Antibody mutations at a cytidine deaminase interface

The target is cytidine deaminase from the Terrabacteria group: MDNIWNDLYNAAKRVQNGREISPFIEAGGVSAALLTKSGNIYVGVCIDTACSLGMCAERNAIANMITNGESKIDKLVALMPNGKTGMPCGACRELMMQLDKESGEIEILLDIESQKTVRLKELVPEWWGNERFE

The starting antibody Fv, with heavy (HC) and light (LC) chains each numbered sequentially: VH: QVQLQESGPGLVKPSETLSLTCAVSGYSISNFNKMGWIRQPPGKGLEWIGSIILEVIKSYNPSLKSRVTISVDTSKNQFSLKLSSVTAADTAVYYCAGPIQGPVQSWNWGQGTLVTVSS VL: QSVLTQPPSVSAAPGQKVTISCSGSSSLSSRSAFSWYQQLPGTAPKRLIYDDSKRPSGIPDRFSGSKSGTSATLGITGLQTGDEADYYCGTYDSDIPFVFGGGTKLEIK

Predicted structure:
């Protein structure tokens, strides 16, 4: 059965490769894949640094999406090093909410086996920016 | 300036396999997020054949799925289409397409190549 | 069982405005994203609109797209004789493969 959640999970897993980049930087232990409303998939890996310069896997995937001229996310998967799904951090939730007025409808994978999801708006109740979209 | 060019035999016999290659210049296909094939029978509309995303995620038109294979050869900067067991109904202009990286996204289409299925 | 339905043809005079409809079947969700393609006679198609309403670089703003529910509309203002072409909508939904509409022939009278 073709299933977009499995495709996203496998895309994230394919780029997941935790490694030392330098004595200051580790990367790739956490990965993410997002599906745009246009049906394109973008991936990213985490970057962990000294001096708090790091970037979450989700934000790297979003940067890749924006670089390629897209801004509307449909679905998101993030993978922890143990292969289980994880929820985006608060910074990643905020970035996604600011991308588009419909971002609250983004589905985020809770569990690959059950394919249960949560919508971003459920993770950011009473979001401060709603009036800015009108 | 990215260019896509289809190549392959213009005539294919019934029951054989139609095989086309899309050569890409001006851009590495390893950087294409999505690439695919579309066809247009003479005098008729566009029909999506299938796409490949991130070199491994394949999606095919259900009406063609059993006969279609799309593959990528990054070392040659090419991707290809195979359509097995062709009939006269598979006569069409075949286009390859892929998105352009950058601040503005658009599908780049090849010029198209006519493939006739005939004895 | 067409997923997308377009009128077979529309016509208008130079300088006028036209709209071309693209009606989605009940199998589409509100999450679908629409694109529009222009095919001039004897040429490969060119994308006019993506993500429902965005224009690729080089597409003039007299081409516009919109979406309502599971239906999309292409608008063309200031019609020129060079706009005479076939116009296709296309849609993606995470639950269905990409599909084109049947196409609409725009005739400029």

All structures are predicted, and each effect comes from comparing modelled interfaces rather than from measurement.

The first design combines HC K34R, LC R31Q and LC Y92P. HC Lys34 grazes target residues 38 to 40, LC Arg31 forms salt bridges with target Asp74 and Glu107, and LC Tyr92 rests on target Leu35, Ser38 and Gly39. The mutations are predicted to compromise affinity, so the starting antibody remains the baseline. No reliable pose emerges. Losing the charge pairs or the aromatic ring could each be responsible.

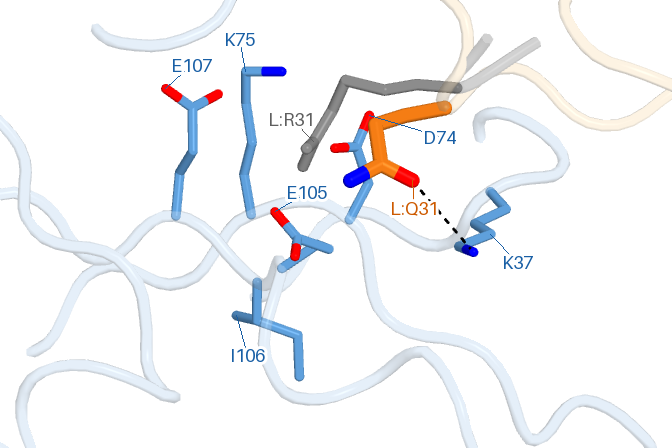
LC R31Q is shown with the old side chain in gray, the new one in orange and target residues, including Asp74 and Glu107, in blue. These views use one predicted model apiece and draw its polar contacts as dashes; the description keeps to bonds found in a majority of the models.

The next design pairs HC N33D with LC D51G. HC Asn33 has no stable contact, while LC Asp51 hydrogen bonds to target Ser38 near target Glu70. Modelled binding shows a loss relative to the baseline. The antibody cannot be placed with confidence, so the missing hydrogen bond is only a possible cause.

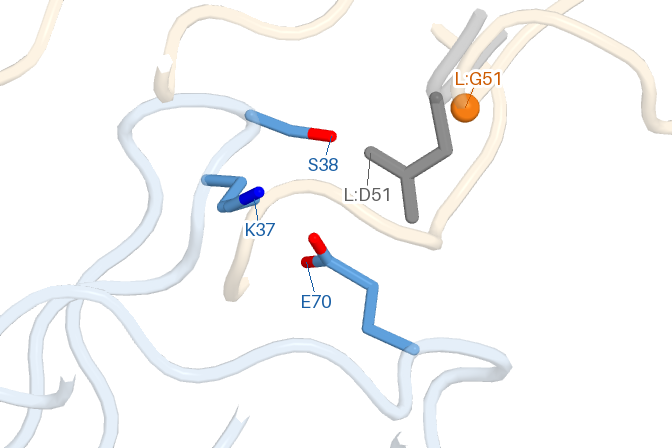
LC D51G is laid onto the earlier design's pose beside target Lys37, Ser38 and Glu70.

HC L54Y, LC D51E and LC D95S come next. HC Leu54 lies against target Ile41, LC Asp51 bonds to target Ser38, and LC Asp95 makes no lasting contact. Predicted affinity after these mutations is improved, and this design becomes the baseline. HC Tyr54 covers target Val43 as well as Ile41. LC Glu51 hydrogen bonds to target Ser71 and to the backbone of Ser71 and Lys72, while LC Ser95 stays unengaged. The larger ring and the longer acid's reach plausibly both help, despite the like charge of target Glu70 nearby.

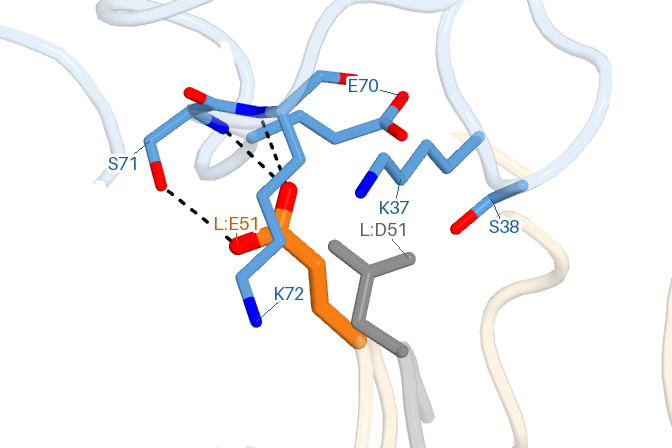
LC D51E is shown with target Ser38, Glu70, Ser71 and Lys72.

HC P99L and LC P97G replace CDR3 prolines that have no steady hold on the target. If both are introduced, binding is expected to improve, and they are carried forward. HC Leu99 only brushes target Asn40 and LC Gly97 makes no stable contact, but HC Asn33 gains a hydrogen bond to target Asn68. Releasing the proline constraints may let neighboring loops settle better.

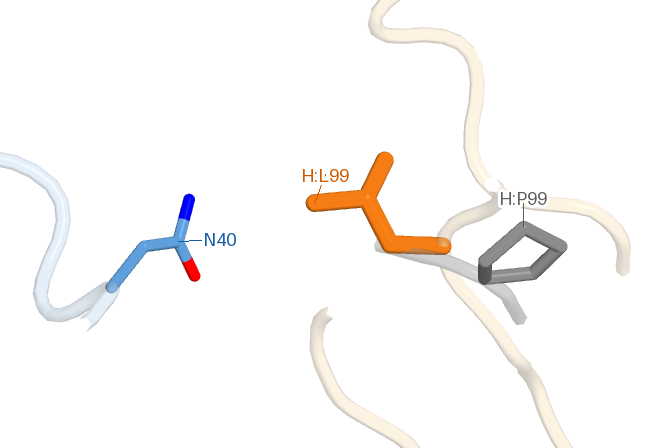
HC P99L is shown beside target Asn40.

Another design combines HC Y54K, LC E51Q and LC S94A. In the baseline, HC Tyr54 contacts target Ile41 and bonds to its backbone, LC Glu51 holds target Ser71 and Lys72, and LC Ser94 touches target Ile4. The mutations severely compromise predicted affinity, and no trustworthy pose results. Lysine may cover a hydrophobic patch poorly, and a neutral amide may accept backbone hydrogen bonds less strongly than a carboxylate, but the effects cannot be separated.

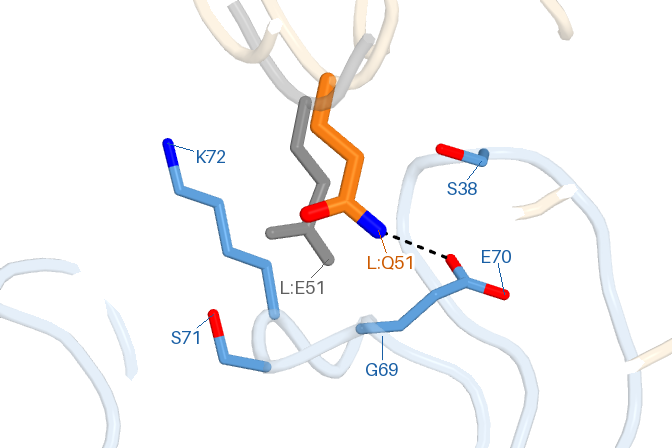
LC E51Q is shown with target Glu70, Ser71 and Lys72.

HC L99F, LC Y92W and LC S94F each add bulk. HC Leu99 grazes target Asn40, LC Tyr92 covers target Leu35, Ser38 and Gly39, and LC Ser94 meets target Ile4. For computed binding, the result is a large loss relative to the baseline. LC Trp92 keeps the same partners, LC Phe94 loses its contact, and HC Phe99 only skims target Asn40 and Tyr42. Some contacts appear elsewhere, but HC Lys34 loses its hydrogen bonds to target Gly39 and Asn40, suggesting that the bulk disturbs this polar fit.

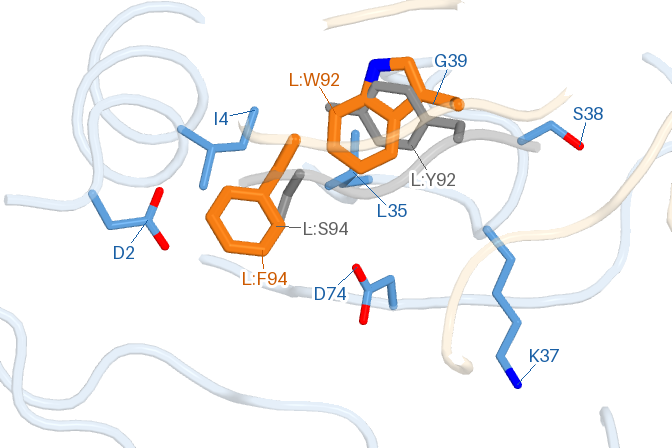
LC Y92W and LC S94F are shown with target Ile4, Leu35, Ser38 and Gly39.

LC R31V and LC E51L exchange charges for aliphatic groups. LC Arg31 pairs with target Asp74 and Glu107, and LC Glu51 bonds to target Ser71 and Lys72. Predicted affinity after the exchange is greatly reduced. The pose is uncertain, but neither new side chain can form salt bridges or hydrogen bonds, which is a likely reason.

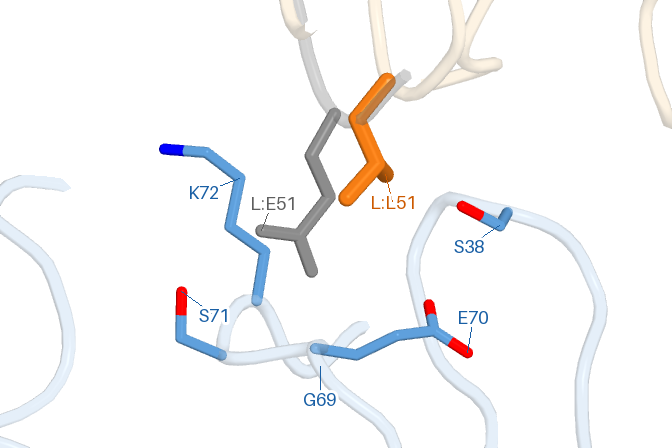
LC E51L is shown beside the target loop from Gly69 to Lys72.

The next mutations are LC Y50R, LC D52Q and LC S94D. LC Tyr50 bonds to the backbone of target Gly69, LC Asp52 pairs with target Lys72, and LC Ser94 touches target Ile4. If they are introduced, binding is expected to weaken sharply. LC Arg50 keeps the backbone bond, LC Gln52 disengages, and LC Asp94 pairs with target Lys75 but sits near the like charge of target Asp74. LC Glu51 also loses its bonds to target Ser71, so the new salt bridge probably cannot offset a looser grip on that loop.

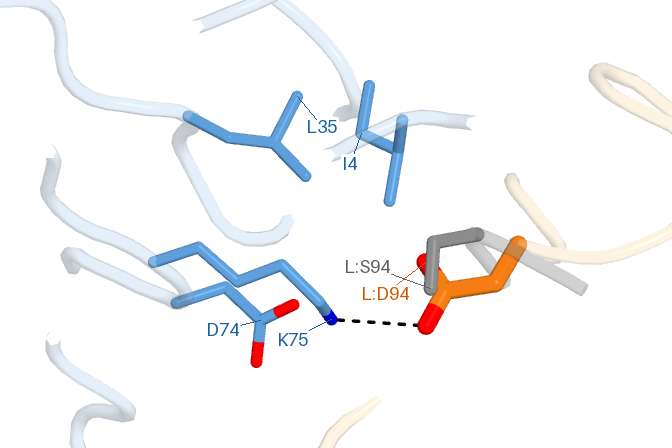
LC S94D is shown with target Ile4, Leu35, Asp74 and Lys75.

HC P103G is paired with LC A33V. HC Pro103 lightly contacts target residues 67 to 69, and LC Ala33 sits against target Lys37. The mutations boost predicted affinity and join the baseline. HC Gly103 has no steady contact, while LC Val33 reaches both target Lys37 and Lys72. HC Gln105 gains hydrogen bonds to target Asn40 and Tyr42, and the LC Arg31 backbone bonds to target Lys37. Fuller packing and a freer loop may outweigh the salt bridges lost from LC Arg31 to target Glu107 and from LC Asp52 to target Lys72.

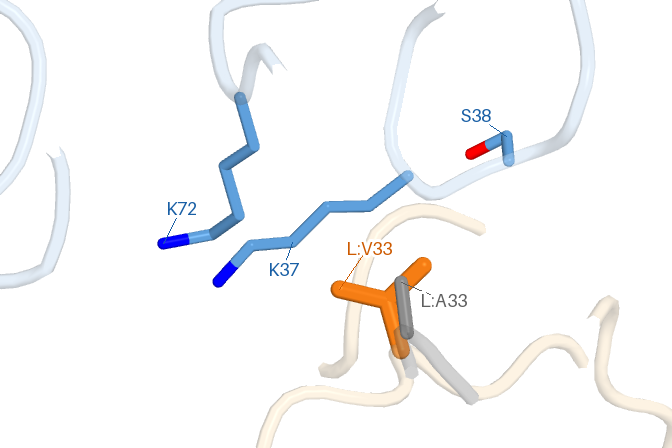
LC A33V is shown with target Lys37, Ser38 and Lys72.

HC Y54K, HC L99G and LC E51T follow. HC Tyr54 covers target Ile41 and Val43, HC Leu99 brushes target Asn40, and LC Glu51 bonds to target Ser71 and Lys72. Modelled binding for this variant falls far below the baseline, with no dependable pose. Threonine may be too short to reach the loop, though the lost ring or the glycine could matter as much.

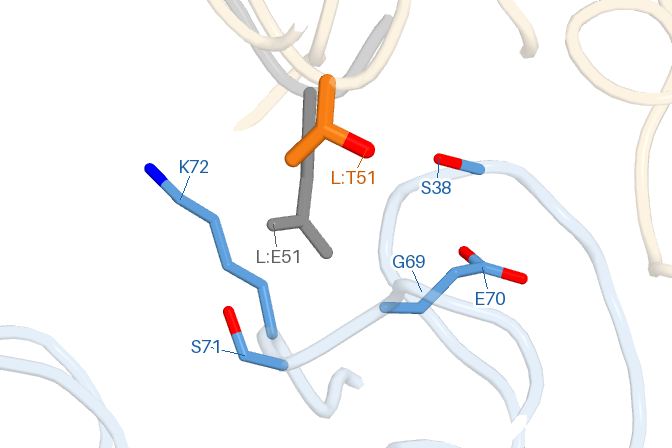
LC E51T is shown with target Glu70, Ser71 and Lys72.

Another design carries HC E55L, HC S59Y and HC Q105H. Of the original residues, only HC Gln105 engages steadily, bonding to target Asn40, Tyr42 and the Asn68 backbone while lying against Glu70. Computed affinity after these mutations is much reduced. HC Tyr59 reaches target Ile4, but HC Leu55 and HC His105 make no stable contact, and HC Lys34 loses its bond to target Gly39. A rigid imidazole probably cannot reproduce the glutamine's network.

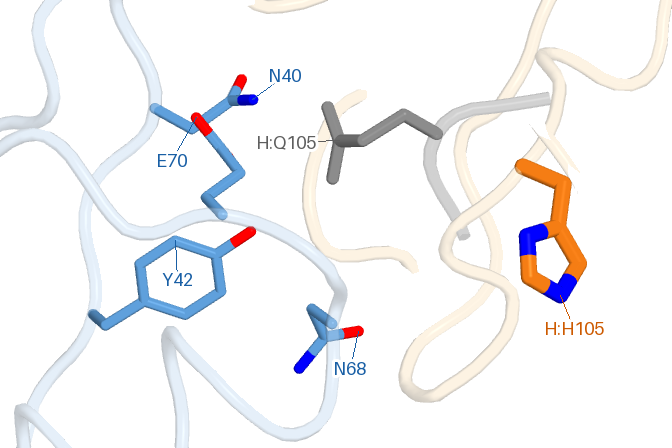
HC Q105H is shown with target Asn40, Tyr42, Asn68 and Glu70.

Next are HC N31S, LC S94T and LC F98W. LC Ser94 touches target Ile4, and the other two positions lack steady contacts. With these mutations, binding is predicted to weaken. HC Ser31 stays free, LC Thr94 makes only glancing contacts, and LC Trp98 bonds to the target Ser38 backbone and rests on Gly39. Despite other gains, HC Asn33 loses its bond to target Asn68 and HC Ile57 leaves target Ile41. The larger LC side chains may shift the heavy chain's seating.

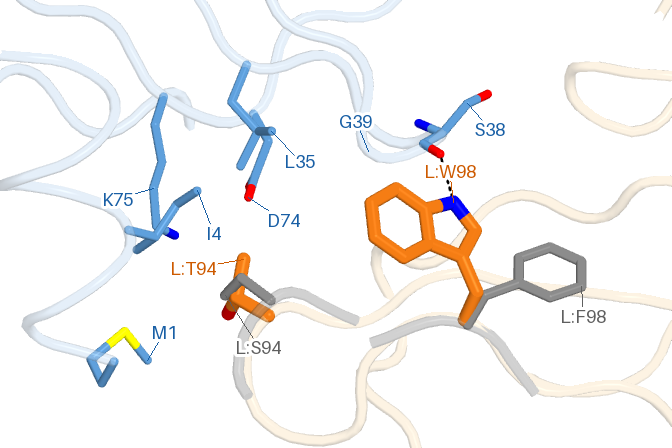
LC S94T and LC F98W are shown with target Ile4, Leu35, Ser38 and Gly39.

HC N31S is then paired with HC V56G. HC Asn31 has no lasting partner, whereas HC Val56 leans on target Arg14. The mutations compromise predicted affinity. Neither new residue holds the target, and although contacts form elsewhere, HC Lys34 and HC Tyr54 lose their bonds to the target backbone. Glycine may remove useful packing and loosen CDR-H2, but a cost from HC N31S cannot be excluded.

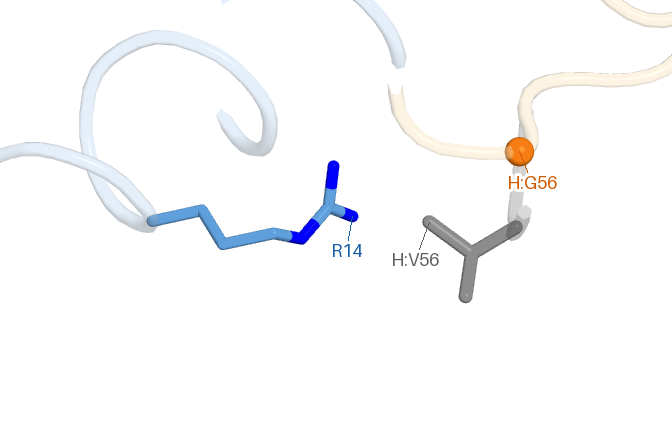
HC V56G is shown beside target Arg14.

HC Q105H is combined with LC Y92F. HC Gln105 links target Asn40, Tyr42 and Asn68, and LC Tyr92 lies over target Leu35, Ser38 and Gly39. The predicted result for binding is a large loss against the baseline. LC Phe92 keeps those contacts, while HC His105 bonds to target Asn40 and Glu70 but not to Tyr42 or Asn68. The altered network seems the likelier cause, though the missing hydroxyl may contribute.

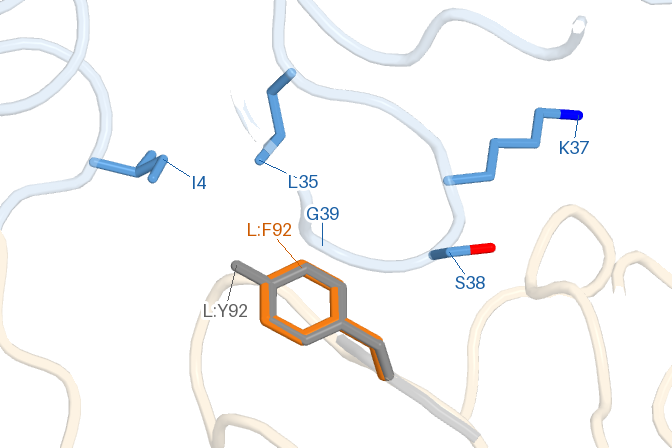
LC Y92F is shown with target Leu35, Ser38 and Gly39.

HC E55L and HC Q105H are also tried as a pair, replacing an unengaged glutamate and the same bridging glutamine. Expected affinity is greatly reduced. HC Leu55 finds no steady partner, and HC His105 merely grazes target Asn68 and Gly69. Every design with this histidine fares far worse than its baseline, which implicates the loss of glutamine, although the mutation is never tested alone.

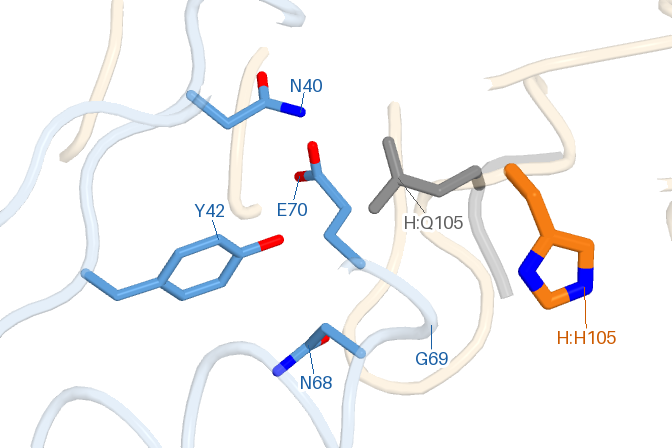
HC Q105H is shown with target Asn40, Tyr42, Asn68, Gly69 and Glu70.

The best design carries HC L54Y, P99L and P103G with LC A33V, D51E, D95S and P97G. It has a confidently modelled interface and is predicted to bind far better than the starting antibody.

Its sequence is: VH: QVQLQESGPGLVKPSETLSLTCAVSGYSISNFNKMGWIRQPPGKGLEWIGSIIYEVIKSYNPSLKSRVTISVDTSKNQFSLKLSSVTAADTAVYYCAGLIQGGVQSWNWGQGTLVTVSS VL: QSVLTQPPSVSAAPGQKVTISCSGSSSLSSRSVFSWYQQLPGTAPKRLIYEDSKRPSGIPDRFSGSKSGTSATLGITGLQTGDEADYYCGTYDSSIGFVFGGGTKLEIK

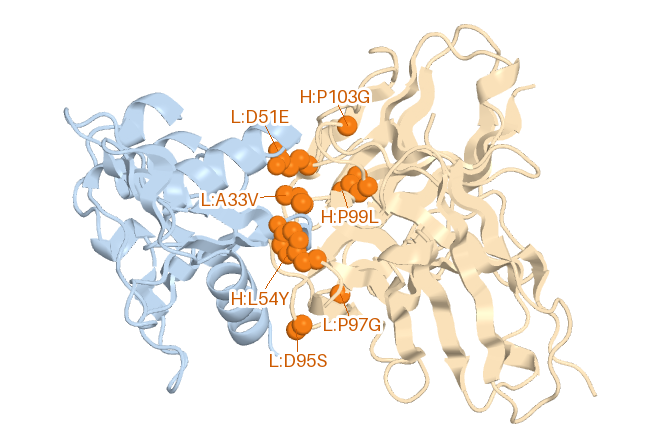
The final complex is shown with the target in pale blue, the antibody in pale orange and the side chains that differ from the start as orange spheres.

On this target, the predictions favor a binder that holds both the Gly39 to Val43 strand and the Asn68 to Lys72 stretch. Target Ile41 and Val43 suit an aromatic HC Tyr54, supported by aliphatic HC Ile53 and HC Ile57, with HC Val56 against target Arg14. The polar groups of target Gly39, Asn40, Tyr42 and Asn68 suit hydrogen bonding from HC Asn33, HC Lys34 and especially HC Gln105. The light chain does best with a long acid at LC 51 for target Ser71 and Lys72, valine at LC 33, arginine at LC 31, tyrosines at LC 50 and 92, and a small serine at LC 94.

Because mutations always come in groups, these preferences are inferences. The predictions favor replacing the prolines at HC 99, HC 103 and LC 97. They disfavor designs with histidine at HC 105, lysine at HC 54, glycine at HC 56, an uncharged residue at LC 51 or extra bulk in CDR-L3.